# Reshaping a nanobody against an Actinomycetes DUF3263 protein

The surface in question belongs to a DUF3263 domain-containing protein from Actinomycetes. Part of it is the N-terminal loop, which includes a tryptophan. The rest is mostly helical, mixing leucine, isoleucine and phenylalanine with arginines and a glutamate. The binder is a 122-residue nanobody, numbered sequentially along the chain rather than by an antibody scheme.

Target sequence: MTWLNPISIERLIDFAAAHPGPVVGAVDEAVRKDFGISPARYLQLLNRAIETPEALEHDPQTTYRLRRINEQRARTREARLGHL

Starting nanobody: ELQLVESGGGLVQAGGSLTVSCAASGFYLELYPMGWSRQAPGKERELVAGISFSGSTKYADTVKGRFTISRDNAKNTLYLQMNSLKPEDTAMYYCARPRGGSSSGSGSEAYWGQGTQVTVSG

This is the structural model for those sequences.
Amino acid sequence: MTWLNPISIERLIDFAAAHPGPVVGAVDEAVRKDFGISPARYLQLLNRAIETPEALEHDPQTTYRLRRINEQRARTREARLGHL
Amino acid sequence: ELQLVESGGGLVQAGGSLTVSCAASGFYLELYPMGWSRQAPGKERELVAGISFSGSTKYADTVKGRFTISRDNAKNTLYLQMNSLKPEDTAMYYCARPRGGSSSGSGSEAYWGQGTQVTVSG
């Protein structure tokens, strides 16, 4: 017996790389079909996955891009008050 | 620090049941495929049950229909329910995470806990 799907983090990263943008319409359907979970759950798992060393080893470009997006959202929230 | 700690083993009569547990720390168990392996004296370690990222399960033919793997993501814990136990099931049982997962981030092998002994007499 071999491992069942031994590369779970990599599947999340690969899916995110192939489907940039919001999880709606056809992408929503693809998340449900490919992962068997809701889009909200997928995004939660993806946000955890991009912080792992496995994600960085697998696809550093996508991982850094997704990390930067999350960081920019956090900074935009803070900067709405006009501070540095 | 990444840790896997198995517990719940013991001595049980043939035909009995036992649940073993694996508490994971240092990583989110739900992000990785997980498995249970066992090693009997003088035998090679064998993977007897696995659960995928999506929750799909697979079993070795020798335990199929008797063993059930499951996980509780909120407790970060993996389980193996063993029913209709046979003396041949006597082994050290290990929780396993496949290689490529390490907080150190390099060349790591599959992670195994210390194991929990299951002894089936009878």

Nothing here has been assayed: all structures and effects on binding are a model's predictions. Each step makes one or more swaps in the reference, the best design so far. The first reference is the starting nanobody, which cannot be placed reliably on the target.

## Step 1: S52R

S52R, in CDR2, is predicted to impair binding. A small hydroxyl gives way to a long, charged side chain, but neither version has a trustworthy pose, so contacts cannot explain the result. Ser52 stays.

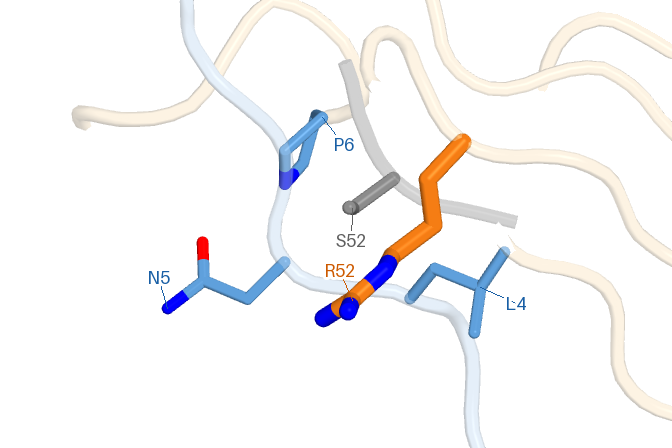
S52R near target Leu4, Asn5 and Pro6, with the old side chain gray, the new one orange and target residues blue. Only one of the repeated predictions is pictured each time, with dashes for its possible hydrogen bonds; the text counts only contacts that most of the models share.

## Step 2: P33A and S54N

Together, P33A in CDR1 and S54N in CDR2 are predicted to improve binding. A credible pose now emerges: Ala33 grazes the target loop from Trp3 to Pro6, and Asn54 hydrogen-bonds to the backbone of target Phe35. The longer amide may provide reach, and losing proline may relax CDR1, but their contributions cannot be separated. Both are kept.

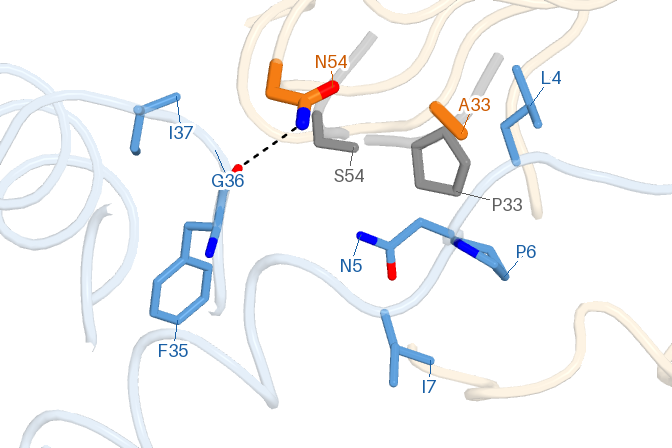
P33A and S54N with target Leu4 to Ile7 and Phe35 to Ile37.

## Step 3: N54H and A96K

Pairing N54H with A96K in CDR3 is predicted to impair binding. The pose becomes uncertain again. Histidine may fail to reproduce the bond from Asn54 to the target's Phe35 backbone, or lysine may fit poorly in place of Ala96, which has no stable target contact. Neither is kept.

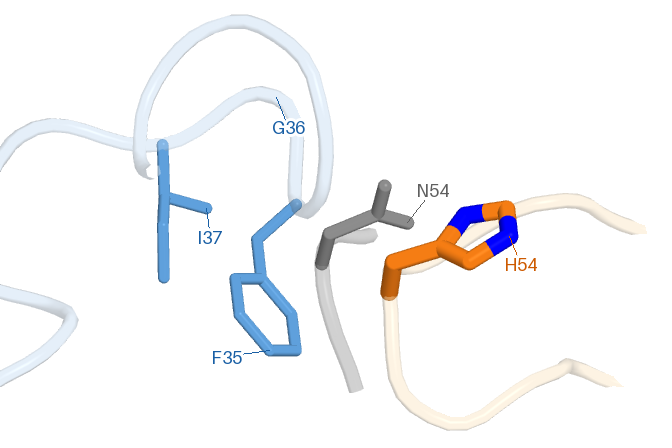
N54H beside target Phe35, Gly36 and Ile37.

## Step 4: F53V, G100L and G101P

F53V in CDR2, with G100L and G101P in CDR3, is predicted to improve binding greatly. Phe53 lies against target Ser8, Phe35 and Leu45, whereas Val53 meets Ile7 and Leu45 in a shifted pose. Binder Ser52 gains contact with target Trp3 as binder Leu47 loses it, and Asn54 gives up its hydrogen bond.

Neither Leu100 nor Pro101 holds a steady contact, though Gly101 had brushed target Ile7, Glu10 and Glu54. Valine may suit the aliphatic patch better, while replacing glycines may stiffen CDR3. All three enter the reference.

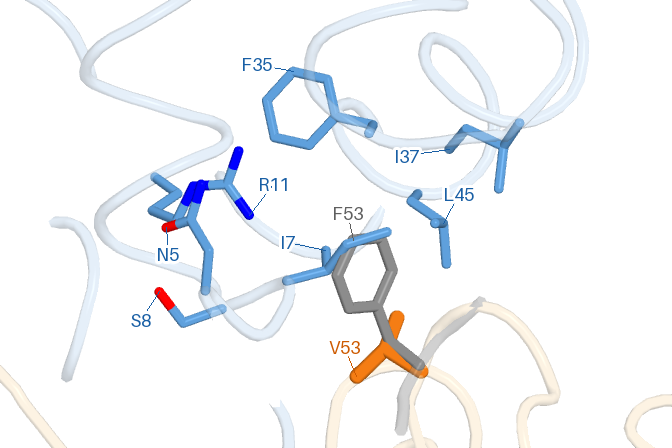
F53V among target residues including Ile7, Ser8, Phe35 and Leu45.

## Step 5: E30L and R97N

E30L in CDR1 plus R97N in CDR3 is predicted to impair binding severely. In the reference, Glu30 forms salt bridges with target Arg41 and Arg48 and rests against Leu45, while Arg97 just reaches target Glu54. The variant has no dependable pose. Leucine cannot pair with arginine's charge, which is a plausible cause, although R97N may contribute. Both are dropped.

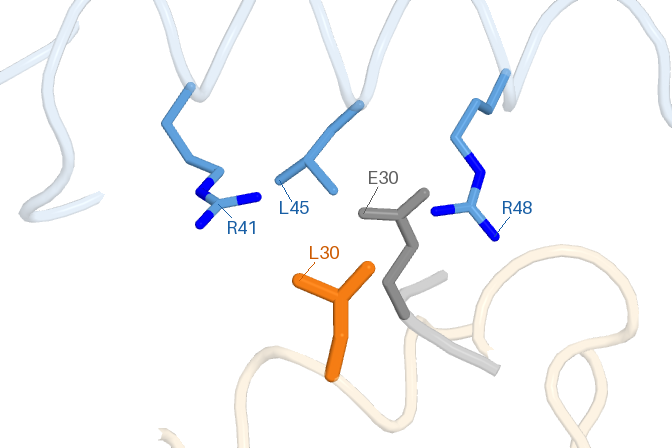
E30L with target Arg41, Leu45 and Arg48.

## Step 6: S103G

S103G in CDR3 leaves predicted binding about the same. Neither serine nor glycine engages the target consistently here, so the hydroxyl seems dispensable. The reference keeps Ser103.

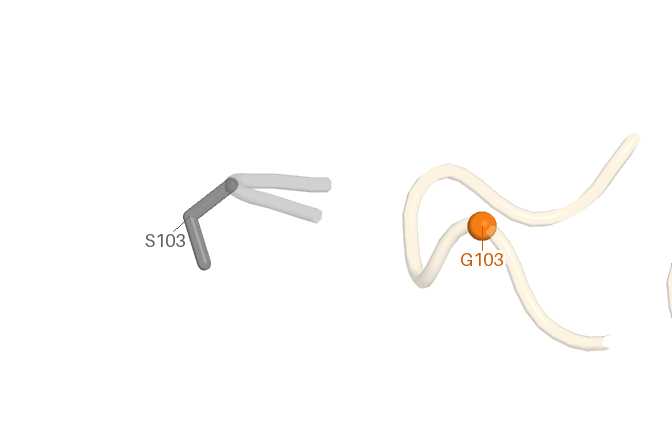
S103G, with the old binder laid onto the new pose and no target residue near enough to draw.

## Step 7: S106T

With S106T, also in CDR3, predicted binding is essentially unchanged. Threonine's extra bulk comes with a contact to target Glu57 that serine lacks, but an added contact need not bring a net gain. Ser106 remains.

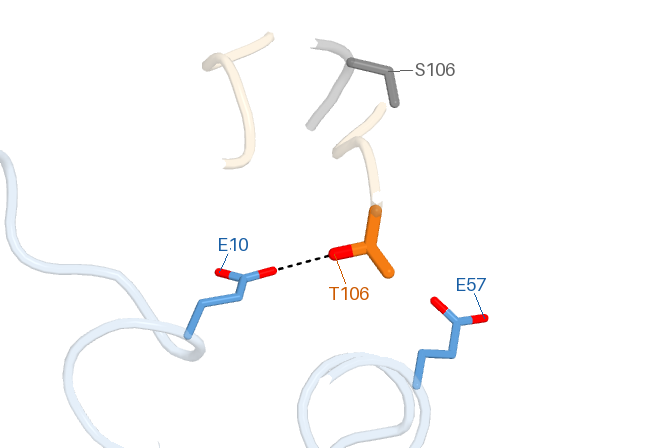
S106T near target Glu10 and Glu57, with the old binder overlaid on the new pose.

## Step 8: A33L

On its own, A33L is predicted to improve binding. Alanine only skims target Trp3, while leucine packs against it, probably burying more of the indole. CDR2 also engages, with Ser56 hydrogen-bonding to target Trp3 and Lys58 leaning on target Thr2. This gain traces to a single swap, and Leu33 is carried forward.

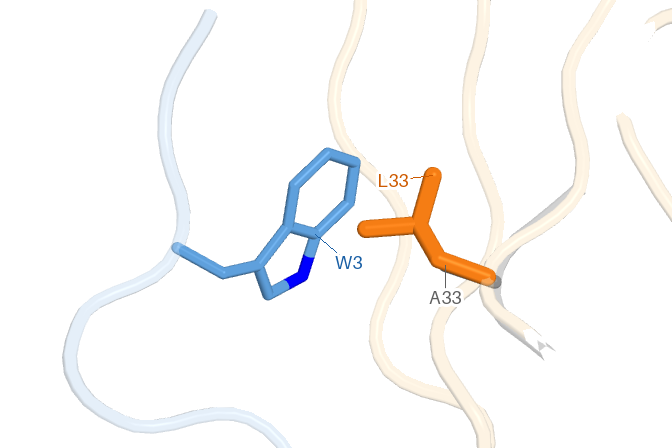
A33L next to target Trp3.

## Step 9: L29F, S103G and S108T

Combining L29F in CDR1 with S103G and S108T in CDR3 is predicted to impair binding. Positions 29 and 103 lack stable contacts before and after, and Thr108 merely brushes target Glu54. Binder Tyr28 gains target Glu51 and Thr52, but Glu30 stops packing against target Arg48. Binder Arg71 also moves clear of target Arg41, which should ease repulsion. These mixed changes offer no clear explanation, and the reference stands.

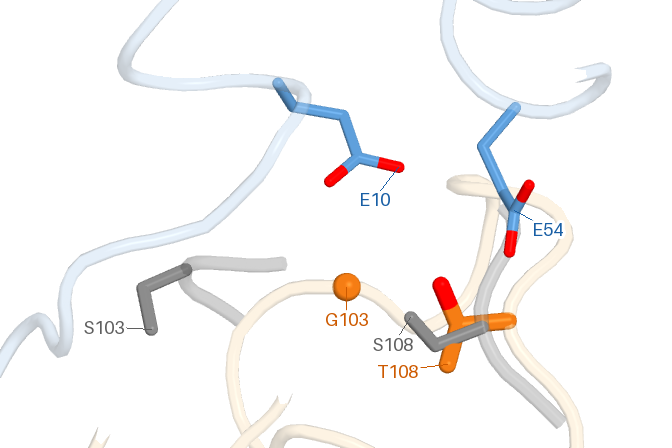
S103G and S108T with target Glu10 and Glu54, the old binder superimposed on the new pose.

## Step 10: S103G

Made alone in the Leu33 reference, S103G has no appreciable effect on predicted binding. Position 103 again makes no lasting contact in either form, and the swap is not adopted.

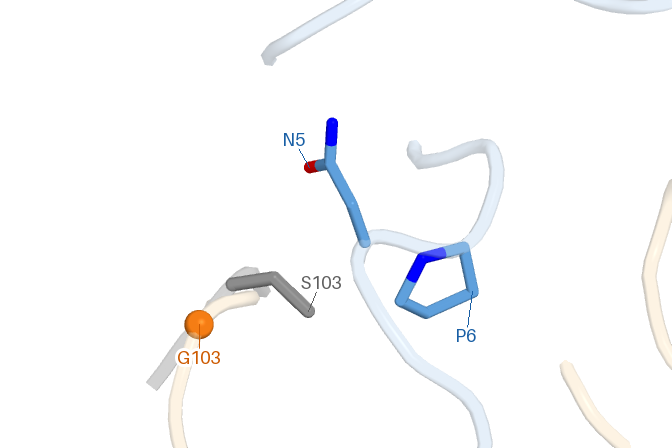
S103G near target Asn5 and Pro6.

## Step 11: S56K, P98I and S103G

S56K in CDR2, joined by P98I and S103G in CDR3, is predicted to improve binding. Lys56 trades serine's hydrogen bond to target Trp3 for a glancing touch, and position 98 still has no steady contact.

CDR3, however, now lies along the target's N-terminal loop. Gly103 and Gly105 form backbone-to-backbone hydrogen bonds with target Asn5 and Trp3 respectively, Ser104 bonds to the Asn5 backbone, and Leu100 settles against Trp3. Since S103G alone is neutral, at least one companion swap appears necessary. Perhaps removing Pro98 lets the loop use glycine's flexibility. All three are kept.

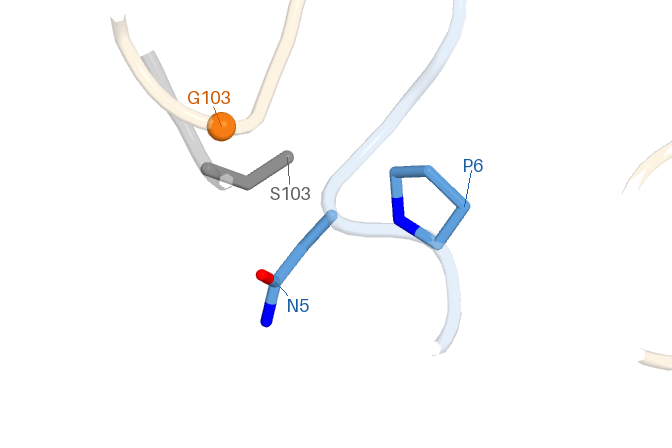
S103G alongside target Asn5 and Pro6.

## Step 12: V53H and K58T

The CDR2 swaps V53H and K58T are predicted to impair binding sharply. Val53 normally sits on target Ile7 and Leu45, while Lys58 runs along target Met1, Thr2 and Trp3 and bonds to the Thr2 backbone. The variant cannot be placed with confidence. Histidine may be too polar or bulky for its patch, and threonine too short to replace lysine. Both are discarded.

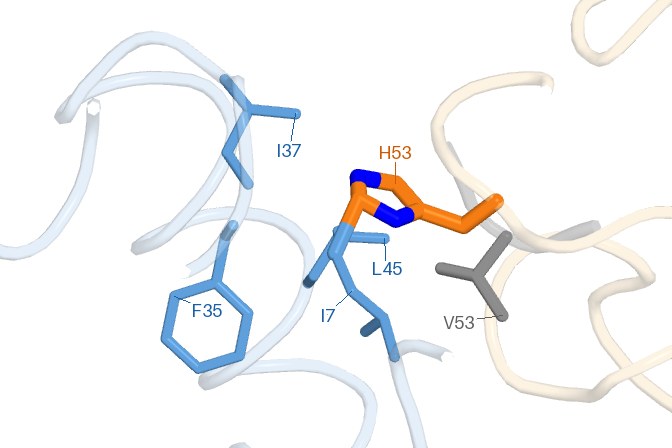
V53H amid target Ile7, Phe35, Ile37 and Leu45.

## Step 13: L31I, L33V and K58R

L31I and L33V in CDR1, together with K58R, are predicted to impair binding. Ile31 retains target Ile9, Leu45 and Arg48 but loses Ala49. Val33 keeps target Trp3 and adds Pro6, while Arg58 loses both packing and hydrogen bonding to target Thr2. A new salt bridge from binder Arg99 to target Glu10 does not compensate. Shape seems to matter even when chemistry is conserved, and the reference is retained.

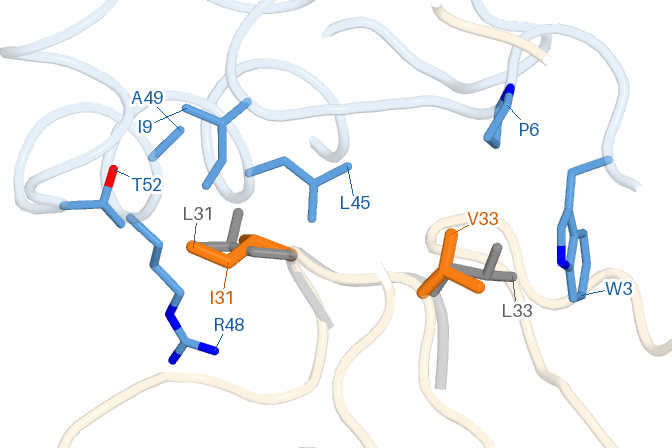
L31I and L33V with target residues including Trp3, Pro6, Ile9, Leu45 and Ala49.

## Step 14: K58H and S104R

K58H with S104R is predicted to impair binding heavily. His58 touches target Met1 and Trp3 but lets go of Thr2. Arg104 loses serine's bond to target Asn5, and the backbone bonds from binder Gly103 and Gly105 vanish too. Arginine may be too large for this close approach, though either swap could be responsible. Neither is adopted.

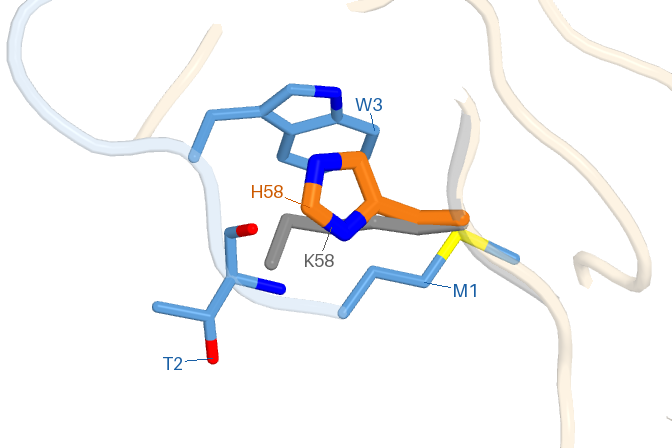
K58H beside target Met1, Thr2 and Trp3.

## Step 15: Y28A and G103S

Y28A in CDR1 and the reversion G103S are predicted to impair binding by a wide margin. Tyrosine lies against target Arg48, which alanine hardly reaches, and Ser103 lacks glycine's backbone bond to target Asn5. Glycine may matter now that CDR3 follows the target loop, but the missing aromatic ring could also explain the loss. The reference holds.

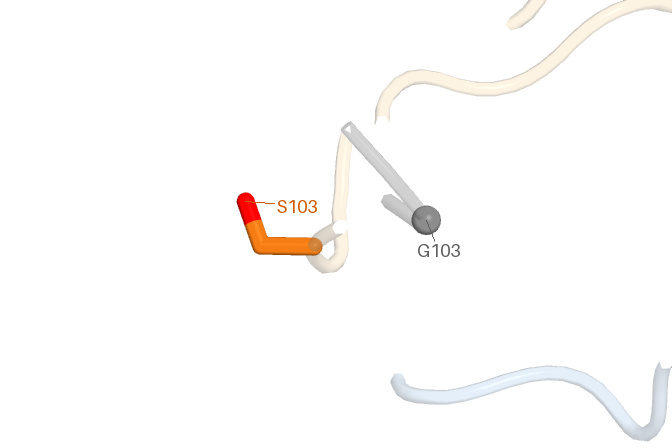
G103S, with no target residue close enough to show.

## Step 16: L29F, V53I and S108T

As a set, L29F, V53I and S108T are predicted to impair binding. Ile53 meets target Ile7 and Leu45 just as valine does, and positions 29 and 108 have no stable contacts. Binder Leu47 loses target Met1, while binder Arg71 again moves away from target Arg41. The contacts do not settle the cause, and all three swaps are dropped.

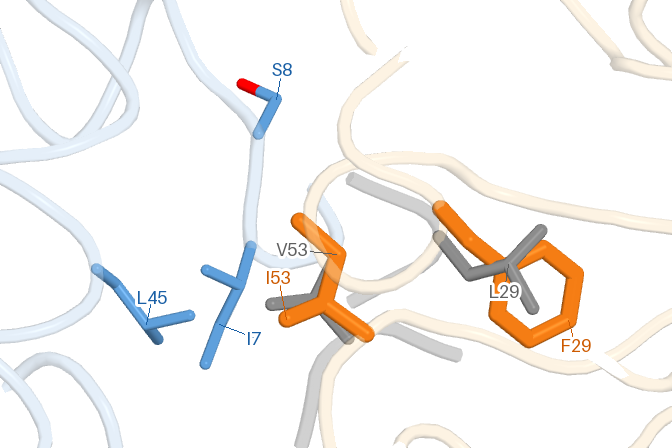
V53I and L29F with target Ile7, Ser8 and Leu45.

## Step 17: L33Y, P101S and A110D

L33Y, with P101S and A110D in CDR3, is predicted to impair binding strongly. Tyr33 keeps target Trp3, adds Pro6 and bonds to the Ile7 backbone. Ser101 grazes target Pro6, and position 110 still makes no steady contact. Meanwhile, binder Gly103 and Ser104 lose their bonds to target Asn5, and Lys58 stops packing against target Thr2. The larger ring or the altered CDR3 may displace these neighbors. None of the swaps is kept.

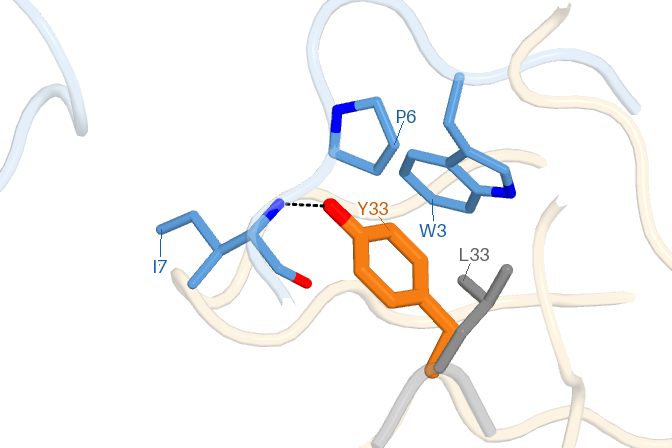
L33Y near target Trp3, Pro6 and Ile7.

## The resulting design

The best design is the reference from step 11, predicted to bind far better than the start and with a confidently modelled interface. Its net swaps are P33L, F53V, S54N, S56K, P98I, G100L, G101P and S103G.

Final sequence: ELQLVESGGGLVQAGGSLTVSCAASGFYLELYLMGWSRQAPGKERELVAGISVNGKTKYADTVKGRFTISRDNAKNTLYLQMNSLKPEDTAMYYCARIRLPSGSGSGSEAYWGQGTQVTVSG

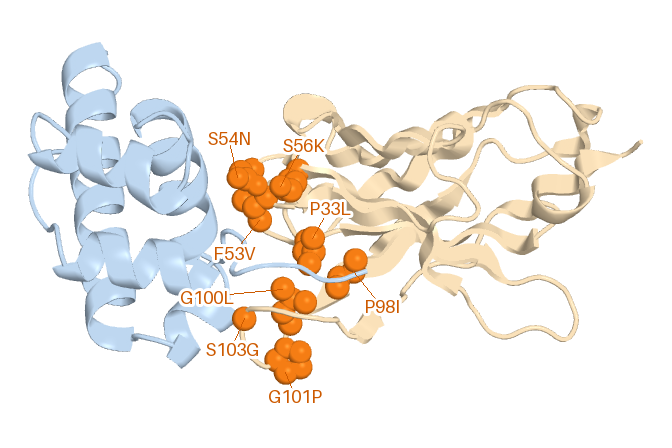
The whole complex, with the target pale blue, the binder pale orange and side chains that differ from the start as orange spheres.

## What this target wants

Around the helices, the predictions favor complementary charges beside aliphatic packing. Binder Glu30 pairs with target Arg41 and Arg48, and Tyr28 rests on Arg48. Binder Arg97 and Tyr32 engage target Glu54. Leucine at binder position 31 and a compact valine at 53 cover the patch formed by target Ile7, Ile9, Leu45 and Ala49.

Along the N-terminal loop, they favor surrounding target Trp3 with binder Leu33, Ser52, Leu100 and a long Lys58 that also reaches the target's Thr2 backbone. Small residues at binder positions 103 to 105 appear to let CDR3 hydrogen-bond to the target's main chain.

Predicted binding suffers in designs that remove the acid at 30 or the ring at 28, put histidine at 53, replace Lys58, or enlarge 103 or 104 once CDR3 is seated. Both designs carrying L29F and S108T also lose ground. These warnings come from combined swaps, so no single residue takes the blame. Extra contacts are not favored when they come at the cost of the backbone bonds along the target loop.